Reading an antibody interface with a NIPSNAP protein

The starting design is an antibody Fv, modelled against a largely helical patch of a NIPSNAP protein from Bacteroidota. The structures and binding effects described here are all computed, not measured.

Target sequence: MKNIKKGIIEIRTYHLKENSGKLFHKIINEKSIPMHKRWNICVLAYGNSITDQDSYFLVRHYQNIEEKKISQDSFYGSDEWKLGPRESIISFIENSIDIVIPFNKEIKTILINLNIK

Starting design: VH: DVQLQESGPSLVKPSQTLSLTCSVTGDSMRSERSSWIRKFPGNRLEYMGFVSKSGSAYYNPSLKSRISITRDTSKNQYYLDLNSVTTEDTATYYCANGEPEYWGQGTLVTVSA VL: DIVLTQSPATLSVTPGNSVSLSCRASQSVSFDLHWYQQKSHESPRLLIKYLIQSLSGIPSRFSGSGSGTDFTLSINSVETEDFGMYFCQQVETLFRTFGGGTKLEIK

Predicted starting complex, target first:
Amino acid sequence: MKNIKKGIIEIRTYHLKENSGKLFHKIINEKSIPMHKRWNICVLAYGNSITDQDSYFLVRHYQNIEEKKISQDSFYGSDEWKLGPRESIISFIENSIDIVIPFNKEIKTILINLNIK
Amino acid sequence: DVQLQESGPSLVKPSQTLSLTCSVTGDSMRSERSSWIRKFPGNRLEYMGFVSKSGSAYYNPSLKSRISITRDTSKNQYYLDLNSVTTEDTATYYCANGEPEYWGQGTLVTVSA
Amino acid sequence: DIVLTQSPATLSVTPGNSVSLSCRASQSVSFDLHWYQQKSHESPRLLIKYLIQSLSGIPSRFSGSGSGTDFTLSINSVETEDFGMYFCQQVETLFRTFGGGTKLEIK
Repeated sequence: MKNIKKGIIEIRTYHLKENSGKLFHKIINEKSIPMHKRWNICVLAYGNSITDQDSYFLVRHYQNIEEKKISQDSFYGSDEWKLGPRESIISFIENSIDIVIPFNKEIKTILINLNIK
Repeated sequence: DVQLQESGPSLVKPSQTLSLTCSVTGDSMRSERSSWIRKFPGNRLEYMGFVSKSGSAYYNPSLKSRISITRDTSKNQYYLDLNSVTTEDTATYYCANGEPEYWGQGTLVTVSA
Repeated sequence: DIVLTQSPATLSVTPGNSVSLSCRASQSVSFDLHWYQQKSHESPRLLIKYLIQSLSGIPSRFSGSGSGTDFTLSINSVETEDFGMYFCQQVETLFRTFGGGTKLEIK
């Protein structure tokens, strides 16, 4: 990773429509993750819950809460998102919950090693 | 809650421009795709194109030189202009929003001398 | 250019029986496929988006399946209100191409 030593970790979880978890993961992996890379958004981990394929997590790093807001307003407000993966992604989501915690280098290392593709 | 209504002429002469208006009510500014779709005699559907919320337009390549889709946010309207029409452009024209899950009633436009 | 071929062009069925409507793409459209119903004198109605997702209010007897180039709309125990035209649409590209349609009619 770059010289990131501080910040926040956003843990976003989704509850998905019944039996959509496998397709949802394909969408995230093929459409969402490449777009995050193009936008220089740090994704630490993502994937299905091992006990429930229709529960999904996305873990991202930001420098602070203000950067998170600016980054997400720009990313989700873009034509690339709105005309690209938005509808295919949000159509599977029944609800989502975000938890934001302080950055920890050890947590980052563990999460990056857990990435499921 | 989103409702769409097409308006414009029902008869257009060949070589003229077909101009249609879609009036949108409800949450008029939420849709990312404001589309025009037409159904020909014989039940074939053609996706003509859309204008995005930001004002960028995207067109079916078969129509690209003849079509313009624009919007006026202040009036909650968007528009179709189809230039140089022929009798093959006779169809029912729909405005539609979203994927689209919201459709107008459609308006029959006949191109005839 | 992506071409969607729907077959059969017309499908006759007795109410209560089940049917499958086919949509085939000239190249892969992954799972980016929508299904519509259009009854006489009505606008098209989106039934299923992104292969498997039924819209609110769509009866559970409608379901979508397939992948890549071969897609199926299944209607279990067809009811009299189900007769009409059915269209598939690919939405992988911004051209959002429709298939030619299948007419479902009473036998």

H: and L: mark the binder's heavy and light chains, and residues without a prefix belong to the target. Numbering runs sequentially along each chain and follows no antibody scheme.

The heavy chain gathers its first two CDR loops around L83, with polar links to D79 and K82, while CDR-H3 lies beside E87. The light chain reaches I27 and K31 with CDR-L1 and lays CDR-L2 across L23, S88, S91 and F92. Each step is compared with the parent sequence, the best design up to that point.

1. H:E32W and H:R33Q change CDR-H1, where the glutamate forms a salt bridge with K82 and the arginine hydrogen-bonds to the backbone of L83. True or false: this variant would outperform the parent sequence? False, it is predicted to underperform. It has no reliable placement on the target, though the loss of the charge pair and of arginine's reach may both matter.

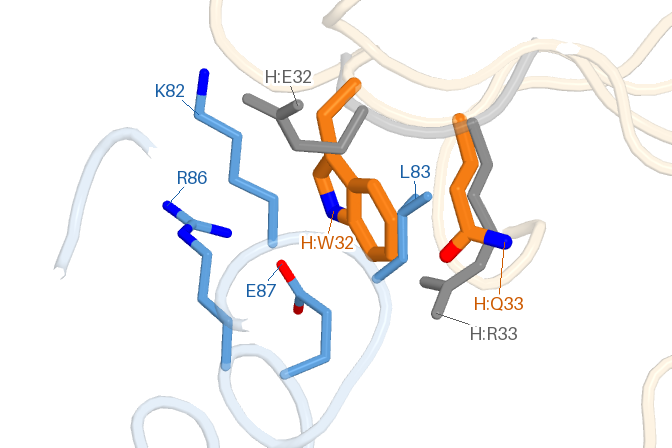
H:E32W and H:R33Q on the earlier design's pose near K82, L83, R86 and E87, with old side chains gray, new ones orange and target residues blue. These views use one predicted model apiece and draw its polar contacts as dashes; the discussion ignores those that don't recur across predictions.

2. H:E32A removes the partner of K82, H:S56H replaces a CDR-H2 serine that grazes D79, and L:Y50N replaces a CDR-L2 tyrosine lying across E87, S88, S91 and F92. Which binds more strongly, variant or parent sequence? The parent, by prediction. The variant's position is uncertain, but alanine cannot form a salt bridge, and asparagine probably covers less surface than tyrosine.

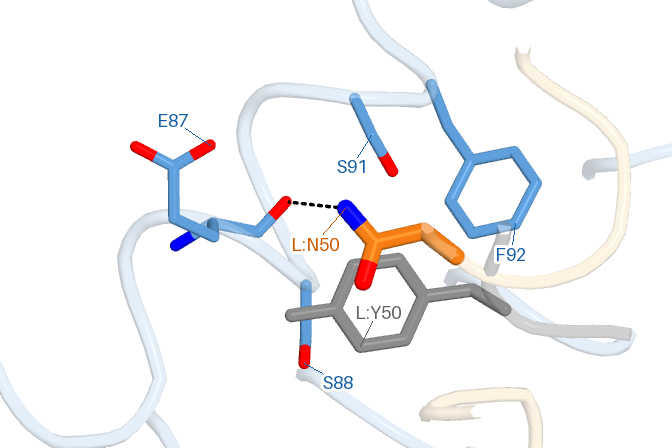
L:Y50N beside E87, S88, S91 and F92.

3. L:D32E lengthens the CDR-L1 acid paired with K31, and L:I52H replaces a CDR-L2 isoleucine touching S20, L23 and F92. Would dropping this variant mean missing a better binder? No, predicted binding declines. No trustworthy arrangement emerges, but since the first substitution keeps its charge, polar histidine against greasy L23 and F92 is a reasonable suspect.

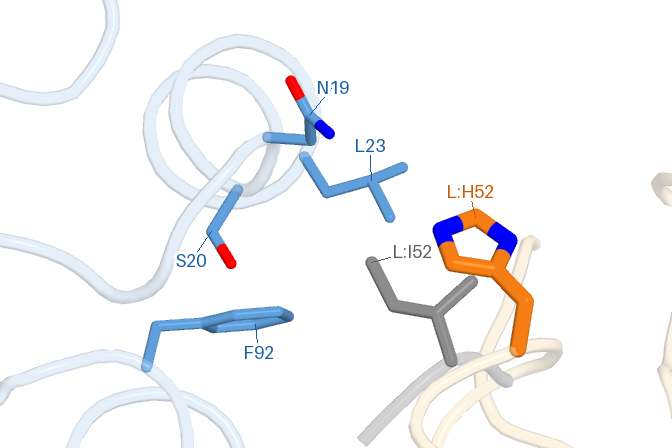
L:I52H beside N19, S20, L23 and F92.

4. H:S52K changes a CDR-H2 serine against L83, H:S56R changes the serine near D79, and L:Y50M removes the ring over E87, S88, S91 and F92. True or false: these substitutions would favor binding? False, they are expected to disfavor it. The complex is poorly defined; lysine may be awkward beside a leucine, and flexible methionine may be a poor stand-in for a flat ring.

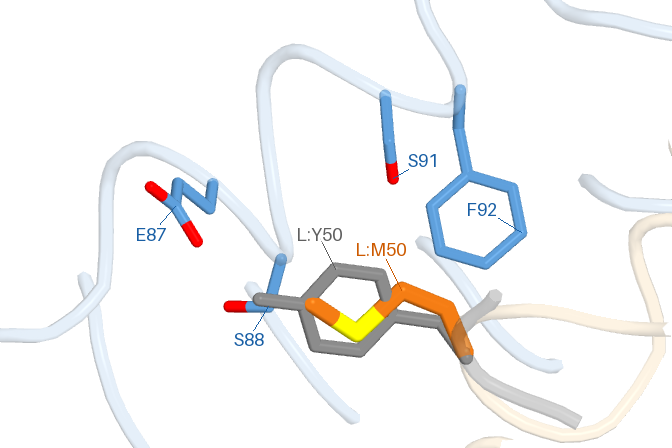
L:Y50M beside E87, S88, S91 and F92.

5. H:K53W replaces a CDR-H2 lysine with no lasting target contact, while L:Y50N again takes the tyrosine from E87, S88, S91 and F92. Does the binder do better or worse? Worse, in the prediction, and its placement is unresolved. Only the tyrosine had steady contacts to lose, which points toward L:Y50N, although the bulky tryptophan could also interfere.

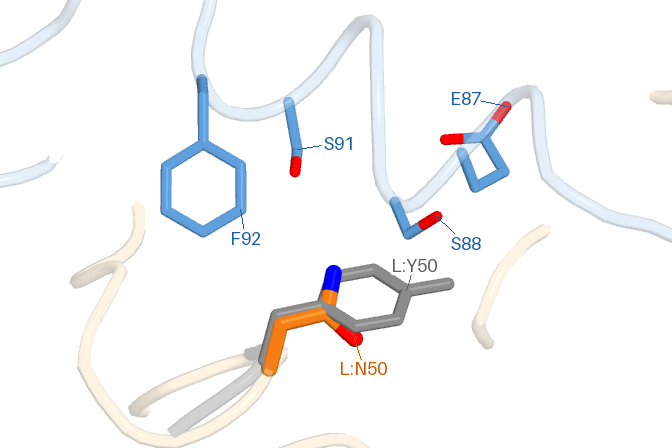
L:Y50N on the earlier design's pose near E87, S88, S91 and F92.

6. H:F50D replaces a CDR-H2 phenylalanine resting against L83, and H:S56Y enlarges the serine at the edge of D79. Does this damage binding? It does; computed binding suffers. There is no dependable geometry to inspect, but burying a carboxylate against leucine generally costs hydration and offers little in return.

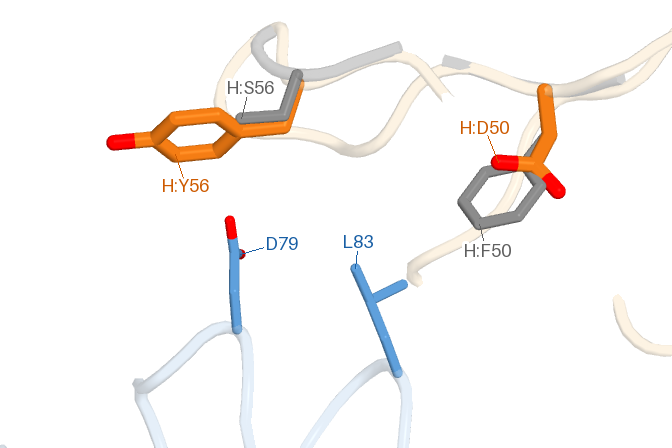
H:S56Y and H:F50D on the earlier design's pose near D79 and L83.

7. H:S54D replaces the CDR-H2 serine hydrogen-bonded to D79, and L:I52Y replaces the isoleucine against S20, L23 and F92. True or false: the variant would beat the parent sequence? False, it is predicted to fall behind, with no convincing docked position. Aspartate may repel D79, and tyrosine may be too large for the isoleucine's space.

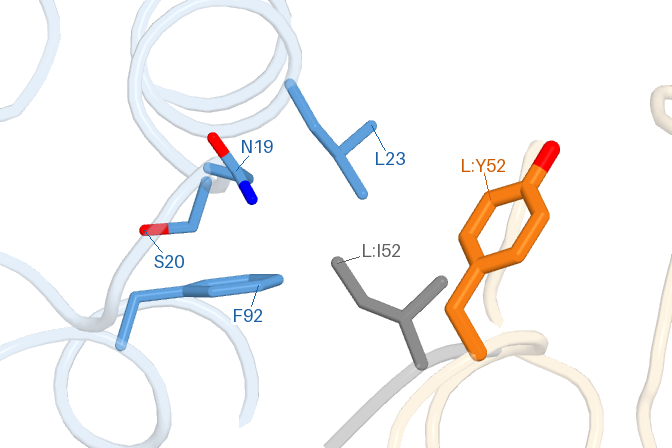
L:I52Y beside N19, S20, L23 and F92.

8. H:S56K changes the serine skimming D79. L:Q53L replaces a CDR-L2 glutamine that hydrogen-bonds to K17 and S91 and leans on F92. Which ranks higher, variant or parent sequence? The variant is predicted to bind far more strongly, and both substitutions carry forward. H:K56 forms a salt bridge with D79, which loses its hydrogen bond to H:S54. L:L53 nestles against K17, S91 and F92, while L:K49 gains a hydrogen bond to S91 and L:L51 meets L23. Leucine plausibly suits the nonpolar surface of F92, but the credit cannot be divided between the two changes.

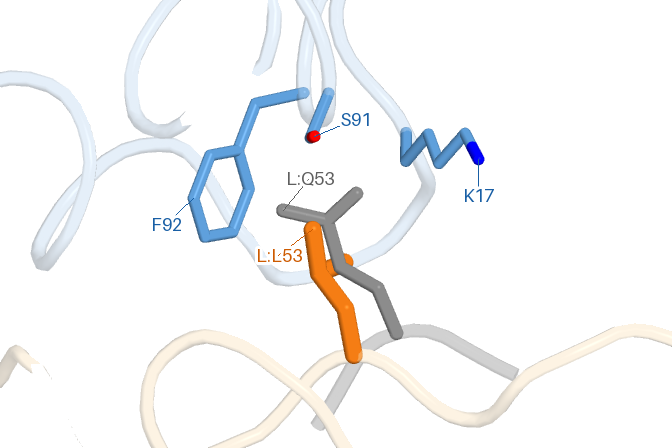
L:Q53L beside K17, S91 and F92.

9. L:K49E reverses the charge of a framework lysine that pairs with E87 and hydrogen-bonds to S91. L:Y50H changes the ring now touching E87, S88 and F92. Would skipping this variant cost us a better binder? No, modelled binding declines. Histidine keeps those neighbors and hydrogen-bonds to the backbone of E87, and L:D32 gains a bond to S88, but L:E49 only brushes S91. Trading a salt bridge for another acid near E87 probably outweighs the gains.

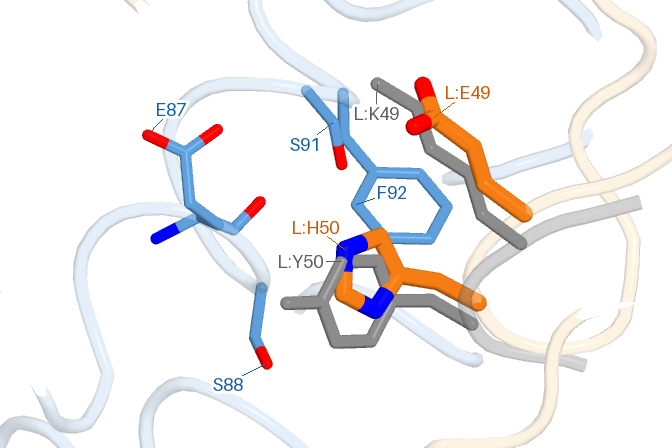
L:Y50H and L:K49E beside E87, S88, S91 and F92.

10. L:Y50N shrinks the residue over E87, S88 and F92, while L:I52F enlarges the one against S20, L23 and F92. True or false: the exchange would favor binding? False, predicted binding is far worse. Asparagine keeps only S88 and phenylalanine only L23, so both let go of F92. L:F31 loses K31 and L:L51 loses L23, and a new salt bridge from L:E92 to K31 apparently cannot make up for the lost packing.

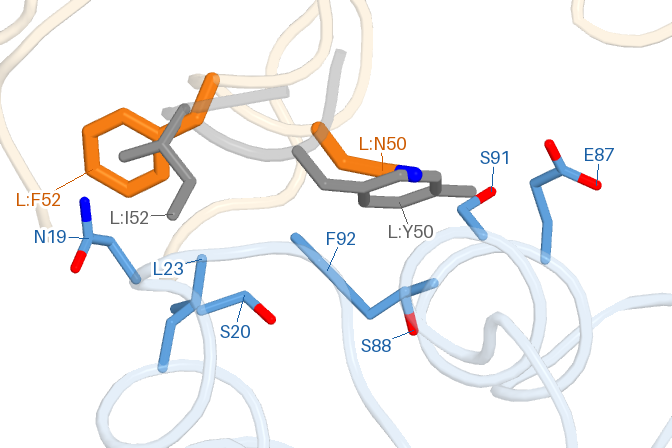
L:Y50N and L:I52F beside S20, L23, E87, S88 and F92.

11. H:F50E replaces the ring against L83, and L:S30A removes a CDR-L1 hydroxyl bonded to E30. Better or worse than the parent sequence? Far worse, as computed. The glutamate hardly reaches L83, and the alanine holds no stable contact. As in step 6, an acid seems a poor partner for L83, though the missing hydrogen bond may contribute.

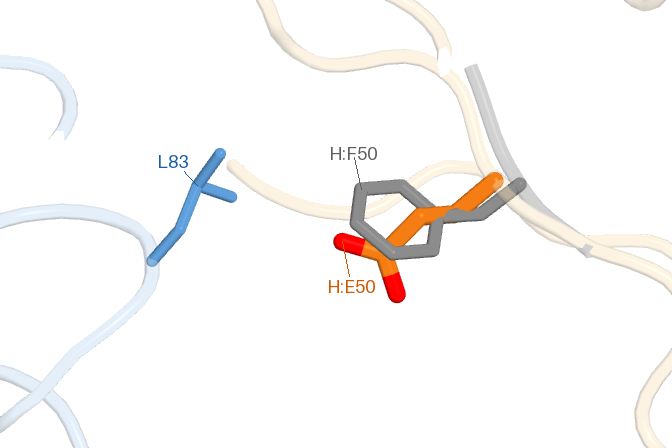
H:F50E beside L83.

12. L:Y50D replaces the tyrosine on E87, S88 and F92, and L:L53F replaces the leucine on K17, S91 and F92. Is binding harmed? Yes, it is predicted to suffer badly, and the variant cannot be placed with confidence. Aspartate would remove the ring and bring negative charge toward E87, so phenylalanine is not necessarily to blame.

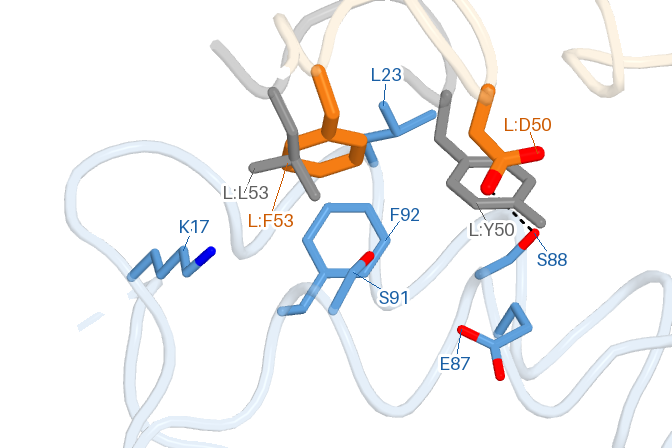
L:Y50D and L:L53F beside K17, L23, E87, S88, S91 and F92.

13. L:D32F gives up the salt bridge to K31, and L:F95H changes a CDR-L3 residue with no persistent target contact. True or false: this variant would outperform the parent sequence? True, it is predicted to, and both substitutions are kept. L:F32 lies against I27, K31 and S88, while L:H95 still makes no steady contact. L:F31 gains F92, L:Y50 regains S91 and H:S54 bonds to D79 again, although H:K56 loses its salt bridge, H:Y58 leaves L83 and H:E99 eases off E87. A ring against I27 and the carbon stem of K31 is the likelier source of the gain, but it is not tested alone.

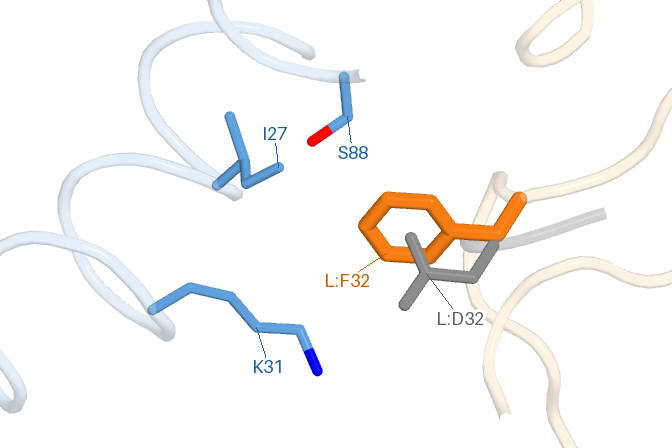
L:D32F beside I27, K31 and S88.

14. H:S52G removes a side chain touching L83. L:Y50I and L:I52Y swap the residues that together cover S20, L23, E87, S88, S91 and F92. Which binds more strongly, variant or parent sequence? The parent, by a wide predicted margin. The variant's binding mode is unclear, but the swap preserves composition, suggesting that the location of each shape matters; glycine may also loosen CDR-H2.

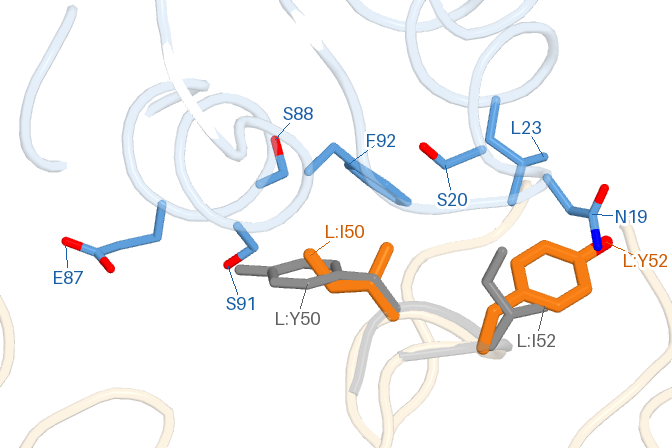
L:Y50I and L:I52Y on the earlier design's pose near S20, L23, E87, S88, S91 and F92.

15. L:F31W enlarges a CDR-L1 ring touching L23, K26, I27 and F92. L:Y50F removes the hydroxyl from the ring over E87, S88, S91 and F92, and L:I52P replaces the isoleucine on S20, L23 and F92. Would leaving this variant out mean missing an improvement? No, predicted binding falls sharply. Tryptophan adds E30 and K31, but both new rings lose F92. Proline loses S20, and L:L53 slips off K17. H:Y58 returns to L83 and H:E99 to E87, yet the disturbed light-chain fit seems to dominate.

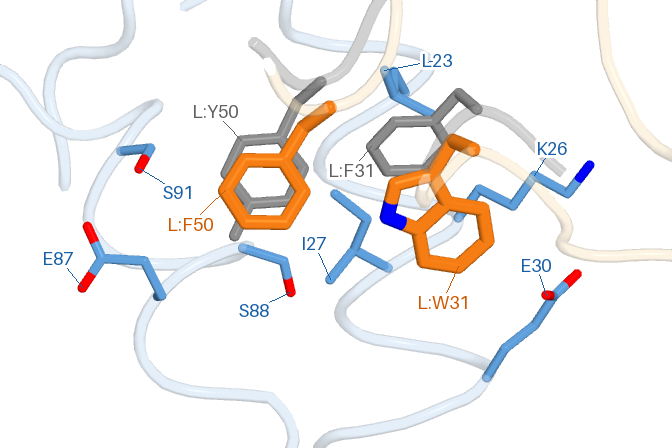
L:Y50F and L:F31W beside L23, K26, I27, E30, E87, S88 and S91.

16. H:S52L enlarges the serine against L83, H:K56T shortens a lysine that now only grazes D79, and H:E99F replaces a CDR-H3 acid close to the like-charged E87. True or false: these changes would favor binding? True, according to the prediction, and all three enter the parent sequence. H:L52 rests on L83, H:T56 hydrogen-bonds to D79, and H:F99 lies against E87 and I90. H:R33 gains a salt bridge with E87 and L:K49 closes in on S91, though L:I52 loses F92. Relieved repulsion and added nonpolar contact are plausible reasons, but no single substitution can take the credit.

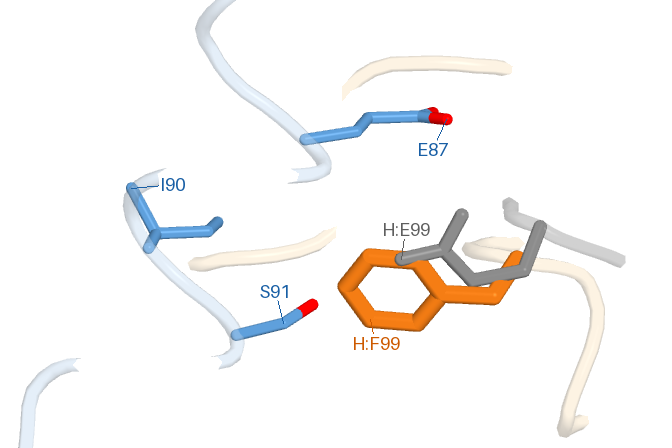
H:E99F beside E87, I90 and S91.

17. H:R33K replaces the arginine bonded to E87 and the backbone of L83. L:Y50K replaces the tyrosine spanning E87, S88, S91 and F92, which also hydrogen-bonds to the backbone of S88. L:I52T changes the isoleucine on S20 and L23. Does binding get better or worse? Much worse, by prediction, with no well-defined complex. Lysine keeps arginine's charge but lacks its bonding geometry, and the light-chain changes probably sacrifice packing.

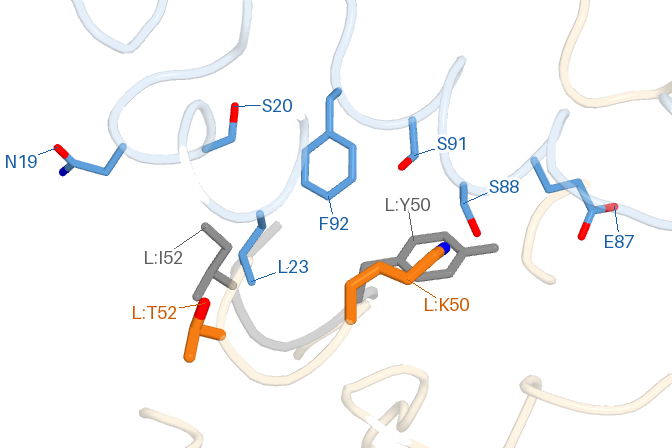
L:Y50K and L:I52T beside S20, L23, E87, S88, S91 and F92.

18. H:L52M changes the leucine against L83, H:S54D replaces a serine bonded to D79, and L:I52V trims the isoleucine on S20 and L23. Does this damage binding? It does, severely, in the model. Methionine shifts to K82, and aspartate pairs with that lysine while H:E32 switches to R86. H:T56 loses D79, and valine retains only L23. The new salt bridges apparently do not repay the lost hold on D79, L83 and S20.

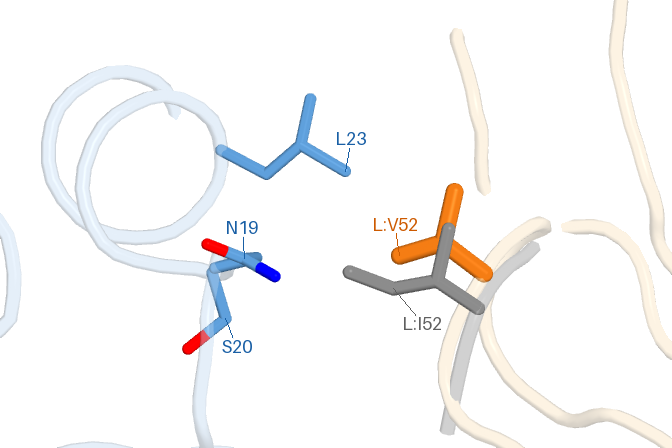
L:I52V beside N19, S20 and L23.

The best design overall comes from step 16. It carries H:S52L, H:S56T, H:E99F, L:D32F, L:Q53L and L:F95H, and is predicted to bind far better than the start, with a confidently modelled interface.

Final design: VH: DVQLQESGPSLVKPSQTLSLTCSVTGDSMRSERSSWIRKFPGNRLEYMGFVLKSGTAYYNPSLKSRISITRDTSKNQYYLDLNSVTTEDTATYYCANGFPEYWGQGTLVTVSA VL: DIVLTQSPATLSVTPGNSVSLSCRASQSVSFFLHWYQQKSHESPRLLIKYLILSLSGIPSRFSGSGSGTDFTLSINSVETEDFGMYFCQQVETLHRTFGGGTKLEIK

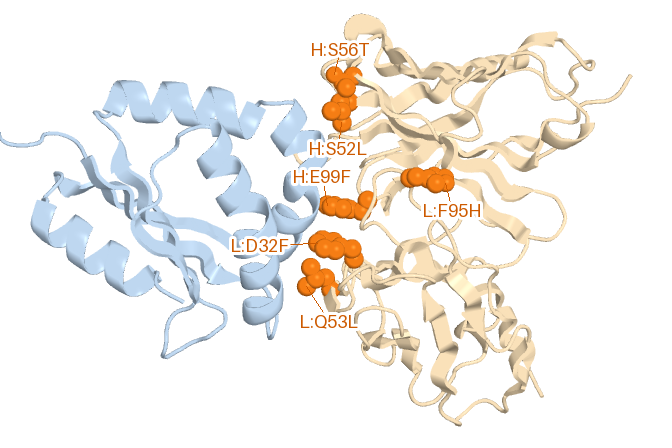
The whole final complex, with the target pale blue, the binder pale orange and side chains that differ from the start as orange spheres.

What does this target want? The predictions favor nonpolar cover for its hydrophobic residues: H:F50 and H:L52 on L83, H:F99 on I90, L:F31 on L23, I27 and F92, L:I52 on L23, and L:L53 on F92. L:F32 adds a ring against K31 and S88, and L:Y50 spans E87, S88, S91 and F92. Around this packing they favor matched polar partners: small hydroxyl side chains at H:54 and H:56 for D79, acids at H:32 and L:92 for K82 and K31, arginines at H:33 and L:96 for E87, and L:K49 for S91.

The predictions disfavor acids facing L83, D79 or E87, and every variant that replaces L:Y50 or L:I52 fares worse, even when the replacement is conservative. Since substitutions always come in groups, these preferences are inferences from combinations, with the tyrosine and isoleucine of CDR-L2 the most repeatedly supported.